Designing a minibinder against a DJ-1/PfpI family protein

A lone phenylalanine, set among alanines, leucines and glutamates, marks a mostly helical site on a DJ-1/PfpI family protein from Alphaproteobacteria. The binder is a helical miniprotein of 84 residues. All structures and outcomes here come from computation, not measurement.

Target sequence: MPHKVLIFIFPGFELLDATGPASAFGVANHVLTERGEQPFYTVEMISPVGGPVQSSSGIAVETHALSPVRPANTLLIAGAEAENLEAVISEPAVRWLPQYVQAAERFGSVCAGTFILAALGLVDGKRVATHWRACGPLAELYPSVEVDRDSVYVVDGKIWTSAGVTTGIDMTLAMIGSDLDGVIASEVAKHLVVYARRPGYQSQFSPLLRAQAKAYPSGMSRLALSEANR

Starting binder: MSEEKRRRLRAIREAAEQNGGDEEEAARYVAEILRILRELPPEDKLLREMRAVIEKMMREGKTSLEILENILRRLRTYDAYFLG

Here is the predicted structure of the unmutated complex.
């Protein structure tokens, strides 16, 4: 039986929050077929009422509705800017999400999507990550939630939460490693990097990012200060 | 959070921020906020968290000034993050 992945999106969602993980799962299937093995994942986008859902970038993605509930192995929640999170939390249809969570082996969020989980009471007493701009507000508004301000993603039992948009891909690679193995996860990471980088790009990129952070430390955000102290 | 409850809580926040803050005035504002929060629909998690925090601080013997400041900070955080 394939491992069914559902990614919840809504009007104004951050496109990469959903498509980054979707692409990583898709590449895992490609790696498996190159090895003569069967695809392992199926990936679908779901939304409150179904149909096309427009991202904040202007690209629309086709979705199925939350109702009726069709159980999945993994549920991931995309994030958005605060006004779009507030809007979706108010949608009556999102009250179906707890049933998906109850049935899933694993669930989680990317970026500020953690707010949706908190608003539904799905992460009470749990350690979570979220977007750095959301950490303060999430901790203040949902004090029963333990917000990890330092990690790029957090795993607490069956709950997986990623802080940043691109770290949703890192979290997904960890899921693939757990579901299949580390060799496949490494091959997926290699395919994603090769498709995104020119030769020689990777070694230069890491020292450059570190140098940029050190060059402008004054007035740094809490997240930037946390990165600087690692 | 319903728009009606949001408006009522904002009005209390604005009044509380203008009137300085002795303990007796703070107690009246906390009591008014608790009345509003008692009317919660079951699904309003955010307001239930606020009520739970207030009740916890009362059990811990916090002053009304401390409780009110906690409430006002949370309302400011909500407005700043979600409403701009």
């Amino acid at each position: 039986m394939p491992h069914k992945v559902l990614i919840f999106i809504f009007p104004g969602f951050e496109l990469l929050d959903a498509t980054g993980p979707a692409s990583a799962f898709g590449v895992a299937n490609h790696v498996l077929t190159e090895r003569g093995e069967q695809p392992f994942y199926t990936v679908e986008m779901i939304s409150p009422v179904g149909g096309p859902v427009q991202s904040s970038s202007g690209i629309a993605v086709e979705t199925h509705a939350l109702s009726p509930v069709r159980p999945a192995n993994t549920l991931l929640i995309a994030g958005a800017e605060a006004e779009n999170l507030e809007a979706v939390i108010s949608e009556p249809a999102v009250r179906w999400l707890p049933q998906y969570v109850q049935a899933a082996e694993r669930f989680g969020s990317v970026c500020a999507g953690t707010f949706i989980l908190a608003a539904l009471g799905l992460v009470d007493g749990k350690r979570v990550a979220t977007h750095w701009r959301a950490c303060g507000p999430l901790a203040e508004l949902y004090p029963s939630v333990e917000v990890d301000r330092d990690s790029v993603y957090v795993v607490d039992g069956k709950i997986w939460t990623s802080a940043g948009v691109t770290t949703g891909i890192d979290m997904t690679l960890a899921m693939i490693g757990s579901d299949l193995d580390g060799v496949i996860a490494s091959e997926v990471a290699k395919h994603l990097v090769v498709y995104a980088r020119r030769p020689g790009y990777q070694s230069q990129f890491s020292p450059l990012l570190r140098a940029q952070a050190k060059a402008y430390p004054s007035g740094m955000s809490r997240l930037a200060l946390s990165e600087a102290n690692r | 959070m319903s728009e009606e409850k949001r408006r009522r809580l904002r009005a209390i926040r604005e009044a509380a921020e203008q009137n300085g803050g002795d303990e007796e005035e703070a107690a009246r504002y906390v009591a008014e906020i608790l009345r509003i929060l008692r009317e919660l629909p079951p699904e309003d998690k955010l307001l239930r968290e606020m009520r739970a925090v207030i009740e916890k601080m009362m059990r811990e013997g916090k002053t009304s000034l401390e409780i009110l400041e906690n409430i006002l900070r949370r309302l400011r955080t909500y407005d700043a993050y979600f409403l701009g």

The binder's helix 3 lies against target Ala119, Gly121, Asp124 and the stretch from Leu141 to Ser144. Its helix 4 runs past target Glu140 and Pro137 toward Phe115 and Glu86. Every substitution is in the binder, and each mutant is made from and compared with the running best, initially the starting design.

1. Problem: What follows from pairing p.Arg6Ile in helix 1 with p.Glu49Ala in helix 3? Solution: Predicted binding is far weaker. Binder Arg6 has no steady contact, whereas Glu49 packs against target Tyr142 and Pro143 and hydrogen-bonds to Ser144. Alanine cannot make that bond, and the mutant has no reliable placement, though neither substitution is isolated.

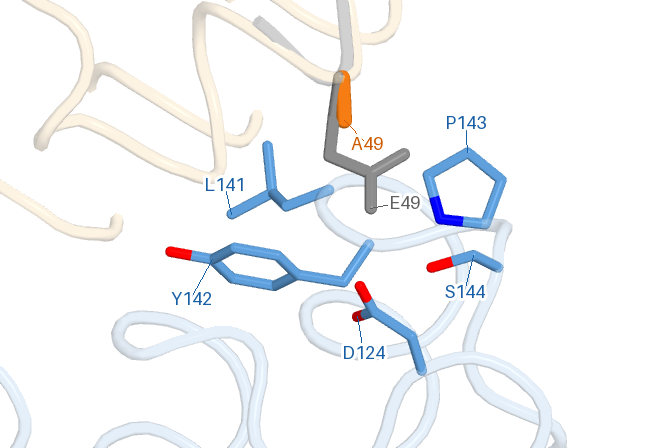
p.Glu49Ala overlaid on the earlier pose near target Asp124 and Ser144, with the old side chain gray, the new one orange and target residues blue. Each close-up shows one of several predicted models, with close polar atoms joined by dashes; the description keeps to bonds found in a majority of the models.

2. Problem: How does p.Glu49Met fare alone? Solution: It is predicted to be severely damaging, with no dependable pose. Methionine removes a like charge near target Asp124, but also the carboxylate that bonds to Ser144. The bond may be worth more than the repulsion costs.

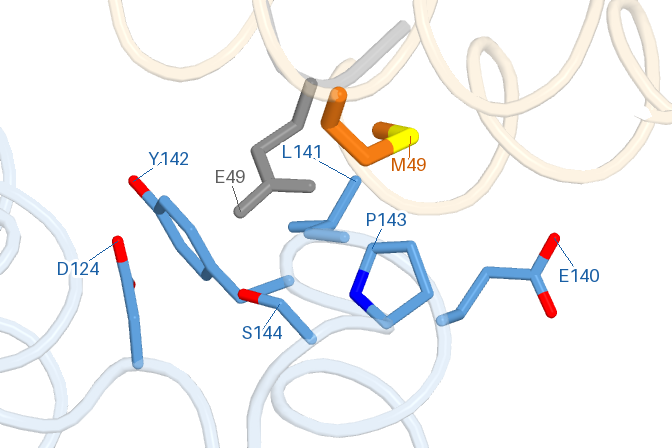
p.Glu49Met overlaid on the earlier pose near target Asp124 and Ser144.

3. Problem: What does p.Phe82Tyr do in helix 4? Solution: The mutant ranks far lower. Binder Phe82 rests against target Ala82, Glu86 and Phe115. Tyrosine adds only a hydroxyl, yet the pose becomes uncertain, perhaps because this largely nonpolar spot fits phenylalanine closely.

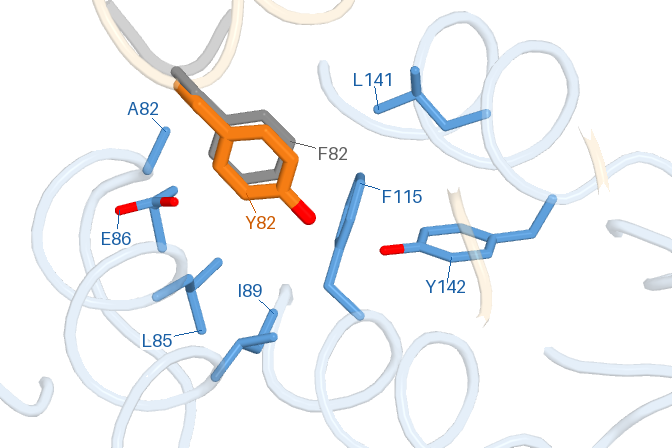
p.Phe82Tyr near target Ala82, Glu86 and Phe115.

4. Problem: Does p.Tyr78Arg, in helix 4, help or hurt? Solution: It is expected to hurt badly. Binder Tyr78 hydrogen-bonds to target Glu86 while packing on Leu141. Arginine could in principle pair with the glutamate, but no convincing complex emerges, suggesting that the rigid ring matters too.

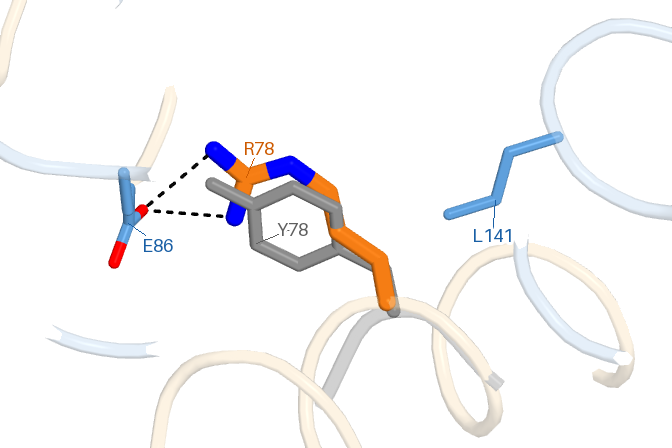
p.Tyr78Arg near target Glu86 and Leu141.

5. Problem: What comes of p.Leu46Val in helix 3 with p.Thr77Phe in helix 4? Solution: The predicted effect is strongly negative, and the binder's position is unresolved. Binder Leu46 lies against target Leu141 and Tyr142, and Thr77 against Pro137, Glu140 and Leu141. Valine may fall short, phenylalanine may crowd, or both.

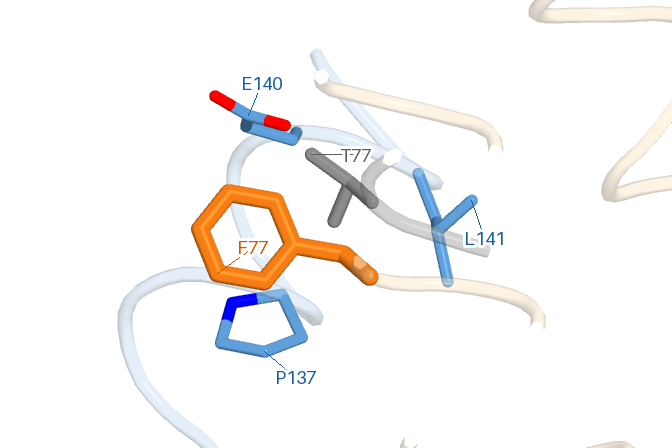
p.Thr77Phe near target Pro137, Glu140 and Leu141.

6. Problem: How does p.Phe82Lys compare? Solution: It ranks much lower, without a trustworthy pose. A flexible, charged chain replaces the ring beside target Ala82 and Phe115. Any attraction to target Glu86 apparently fails to repay the lost aromatic packing.

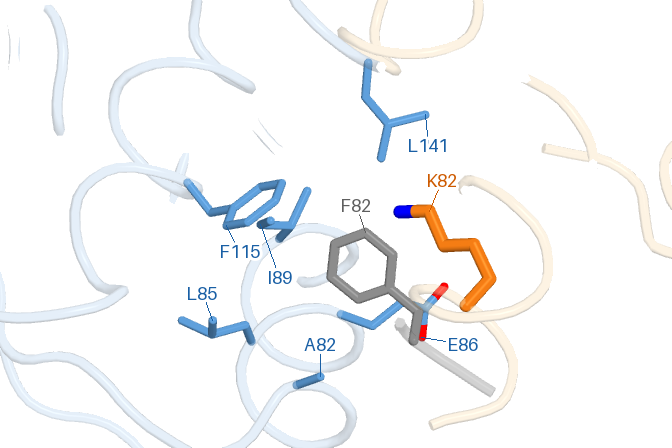
p.Phe82Lys overlaid on the earlier pose near target Glu86 and Phe115.

7. Problem: What is the effect of p.Glu43Arg, in a binder loop? Solution: Predicted binding is weaker. Binder Glu43 packs against target Arg95, whereas the mutant meets that residue through a backbone hydrogen bond. Placing a positive side chain near another may outweigh the new bond.

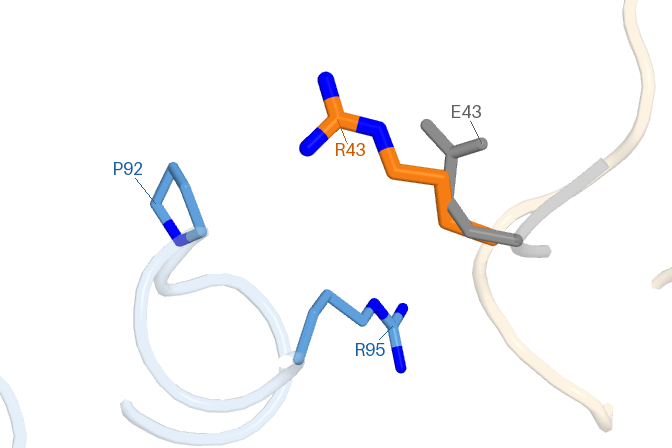
p.Glu43Arg near target Pro92 and Arg95.

8. Problem: How does p.Asn70Tyr, in helix 4, rank? Solution: It ranks far lower. Binder Asn70 only grazes target Glu140, yet with tyrosine the binder finds no settled position. Added bulk may be unwelcome, but so faint a contact explains little.

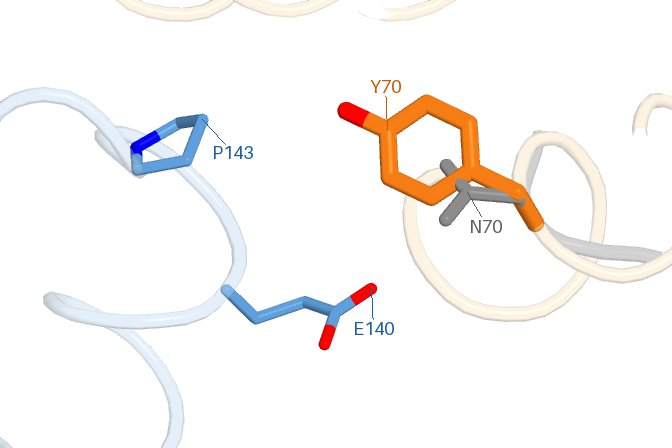
p.Asn70Tyr overlaid on the earlier pose near target Glu140 and Pro143.

9. Problem: What happens when p.Arg6Ile accompanies p.Arg74Gln in helix 4? Solution: The pair is predicted to be very damaging, leaving the pose in doubt. Binder Arg74 hydrogen-bonds to the backbone of target Glu140 and Leu141 and packs on Glu140 and Pro143. Shorter, neutral glutamine may serve this acidic spot poorly, although the loss of binder Arg6 could also contribute.

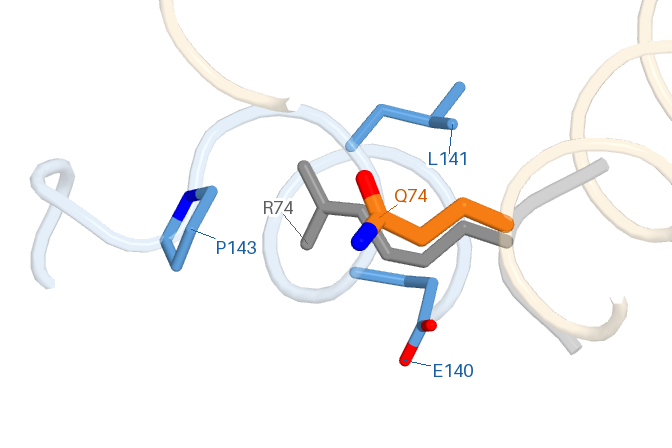
p.Arg74Gln near target Glu140, Leu141 and Pro143.

10. Problem: What does p.Lys45Tyr do in helix 3? Solution: Its predicted effect is negative. Binder Lys45 forms a salt bridge with target Asp124 and packs on Ala119, Gly121 and Tyr142, while tyrosine merely brushes Ala119. The binder shifts: its Leu46 leaves target Leu141 and Tyr142 for Glu86 and Ile89, its Glu43 leaves target Arg95, and its Met1 gains a backbone hydrogen bond with target Ser90. Losing the link to Asp124 may let helix 3 slip.

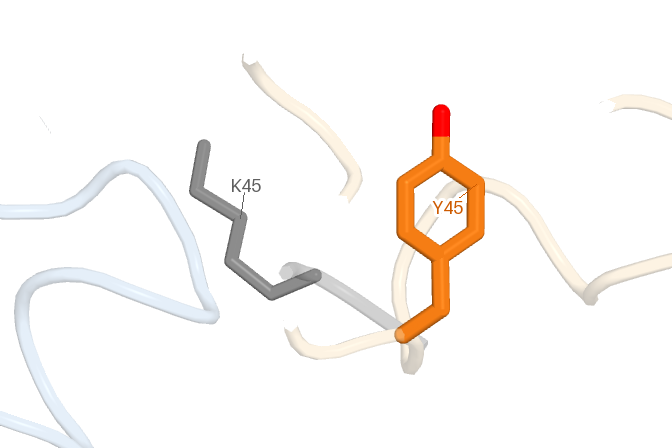
p.Lys45Tyr, with the old binder overlaid on the new pose and no target residue close enough to draw.

11. Problem: How do p.Glu49Arg and p.Tyr78Lys fare together? Solution: Predicted binding is much weaker, with no credible pose. Both add positive charge near acidic target residues, Asp124 and Glu86, but they remove the glutamate that bonds to target Ser144 and the ring that covers Leu141. Matching charges seems insufficient, though the blame cannot be divided.

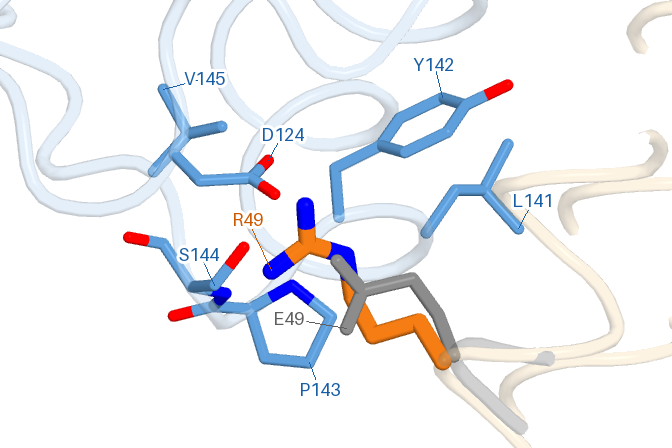
p.Glu49Arg overlaid on the earlier pose near target Asp124 and Ser144.

12. Problem: What follows from p.Glu49Leu? Solution: It is expected to hurt greatly, and the binding mode is uncertain. Leucine could offer nonpolar surface to target Tyr142 and Pro143 but cannot bond to Ser144. Like methionine, it suggests that this position needs a good hydrogen-bond acceptor.

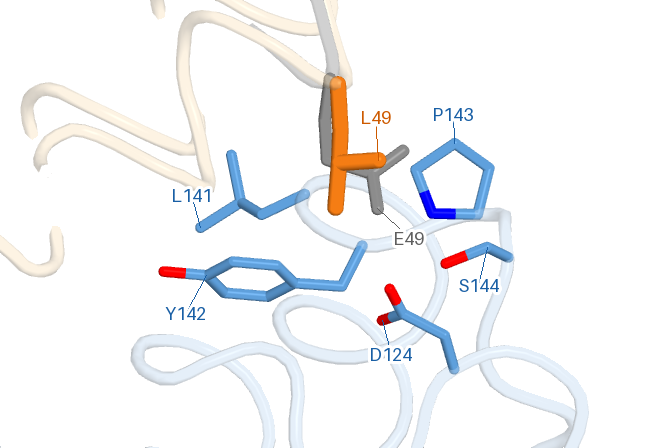
p.Glu49Leu overlaid on the earlier pose near target Tyr142, Pro143 and Ser144.

13. Problem: What results from p.Leu46Gln with p.Arg73Lys in helix 4? Solution: The mutant ranks far lower and cannot be placed reliably. Glutamine brings a polar amide to the packing against target Leu141 and Tyr142. Lysine keeps the charge of binder Arg73 but may alter its salt bridge with target Glu140. Either could be responsible.

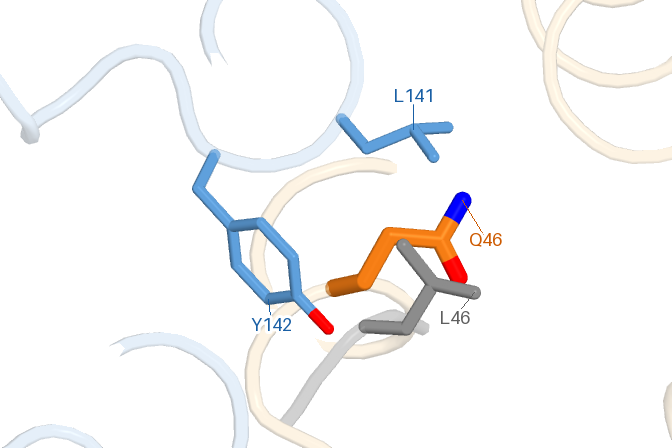
p.Leu46Gln near target Leu141 and Tyr142.

14. Problem: Does p.Phe82Leu help or hurt? Solution: It is predicted to be severely damaging, with no firm pose. Leucine stays nonpolar but offers target Ala82 and Phe115 no flat ring. Together with tyrosine and lysine, it points to a need for both phenylalanine's shape and its nonpolar character.

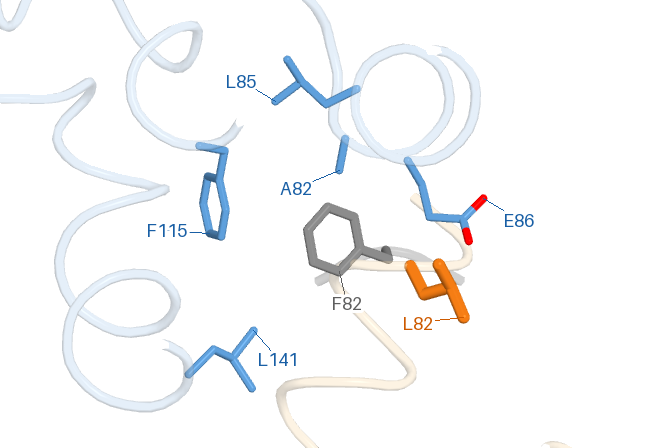
p.Phe82Leu overlaid on the earlier pose near target Ala82, Glu86 and Phe115.

15. Problem: What comes of p.Lys45His with p.Tyr81Phe in helix 4? Solution: The pair is predicted to be advantageous and becomes the running best. Binder His45 keeps the packing on target Ala119, Gly121 and Tyr142, and meets Asp124 with a hydrogen bond in place of the salt bridge. Binder Phe81 keeps tyrosine's contacts with target Ala82, Phe115, Ala134 and Pro137, a nonpolar patch that may prefer no hydroxyl. Binder Glu49 stops packing on target Tyr142 and Pro143 but still bonds to Ser144. Neither substitution can be credited alone.

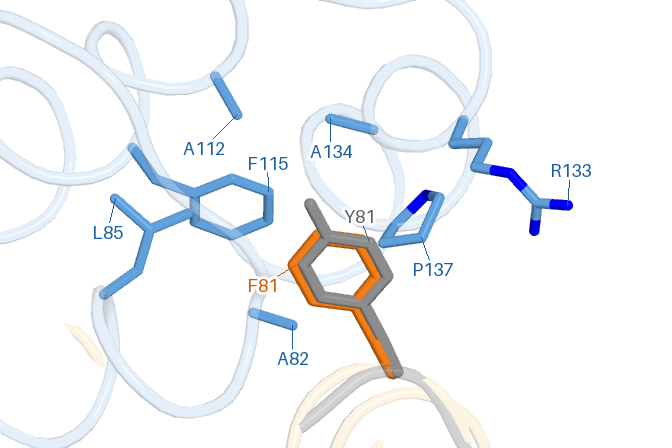
p.Tyr81Phe near target Ala82, Phe115, Ala134 and Pro137.

16. Problem: How does the running best respond to p.Glu49Met with p.Phe81Ile? Solution: The predicted effect is strongly negative, and no reliable pose remains. Methionine gives up the bond to target Ser144, while branched isoleucine replaces the ring against target Phe115 and Pro137. Since p.Glu49Met ranks far lower by itself in mutant 2, isoleucine's share is unclear.

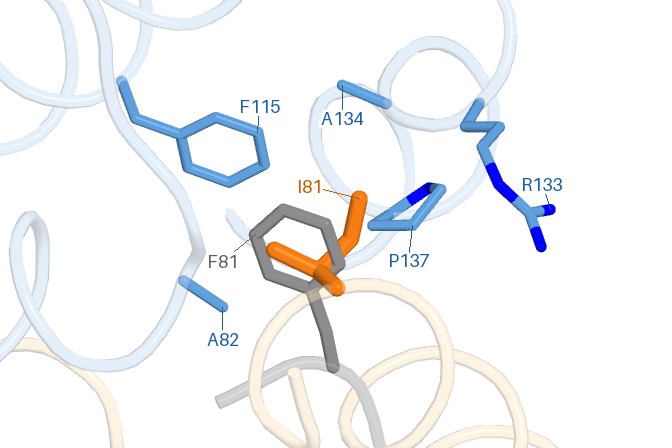
p.Phe81Ile near target Phe115, Ala134 and Pro137.

17. Problem: What does p.Asn70Arg do? Solution: Predicted binding is far weaker. Binder Asn70 has no steady contact in the running best, and arginine only skims target Glu140 and Pro143, forming no salt bridge. These contacts do not explain the drop, though both replacements tried here are bulkier than asparagine.

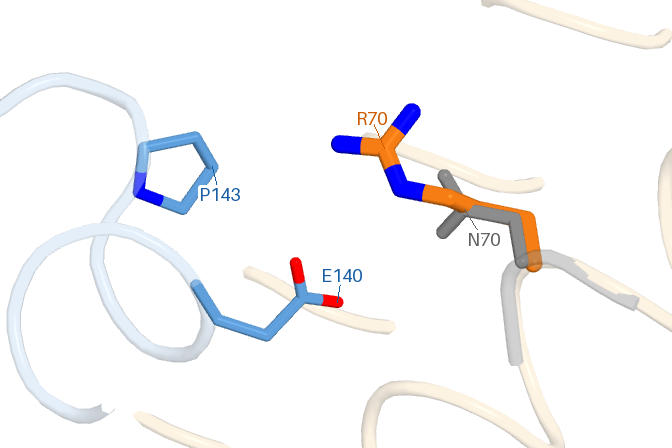
p.Asn70Arg near target Glu140 and Pro143.

18. Problem: How does p.Arg74Lys compare? Solution: It ranks higher and is carried forward. Lysine gives up arginine's hydrogen bond to the backbone of target Leu141, keeps the backbone bond and packing with Glu140, and gains a salt bridge to Glu140. Its compact charged tip may be better placed to meet that carboxylate.

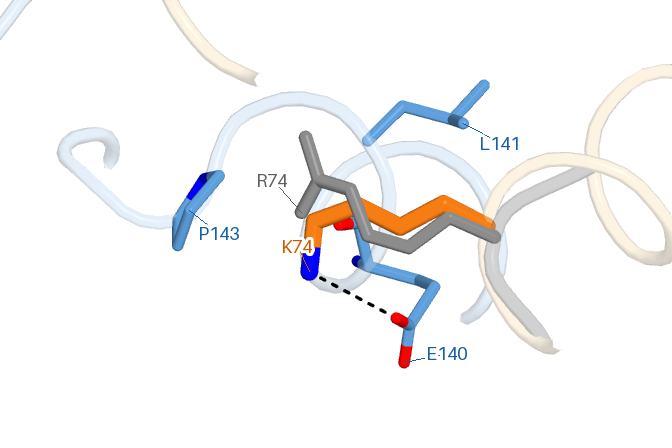
p.Arg74Lys near target Glu140, Leu141 and Pro143.

The overall best is mutant 18, carrying p.Lys45His, p.Tyr81Phe and p.Arg74Lys. It ranks far higher than the starting design, and its interface is predicted with confidence.

Final binder: MSEEKRRRLRAIREAAEQNGGDEEEAARYVAEILRILRELPPEDHLLREMRAVIEKMMREGKTSLEILENILRKLRTYDAFFLG

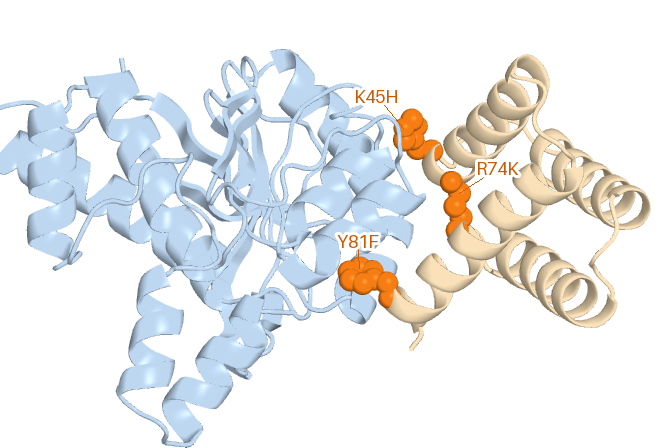
The final complex, with the target pale blue, the binder pale orange and the side chains that differ from the start as orange spheres.

Around target Phe115, the predictions favor nonpolar aromatic rings at binder positions 81 and 82, with phenylalanine preferred at 82 over every alternative tried. Beside them, binder Tyr78 combines packing on target Leu141 with a hydrogen bond to Glu86. That glutamate also forms a salt bridge with binder Arg6 in the final model.

At target Glu140, the predictions favor positive side chains, with arginine at binder position 73 and lysine at 74. In helix 3, they favor a compact ring or flexible chain at 45 that can bond to target Asp124, and glutamate at 49 for target Ser144, despite the like charge nearby. Binder Leu46 and Thr77 complete the packing, although neither is tested alone.

The predictions argue against nonpolar residues at binder position 49, arginine in place of Tyr78 or Glu43, tyrosine at 45 and bulky residues at 70. On this surface they favor modest changes that preserve both the packing and the polar links.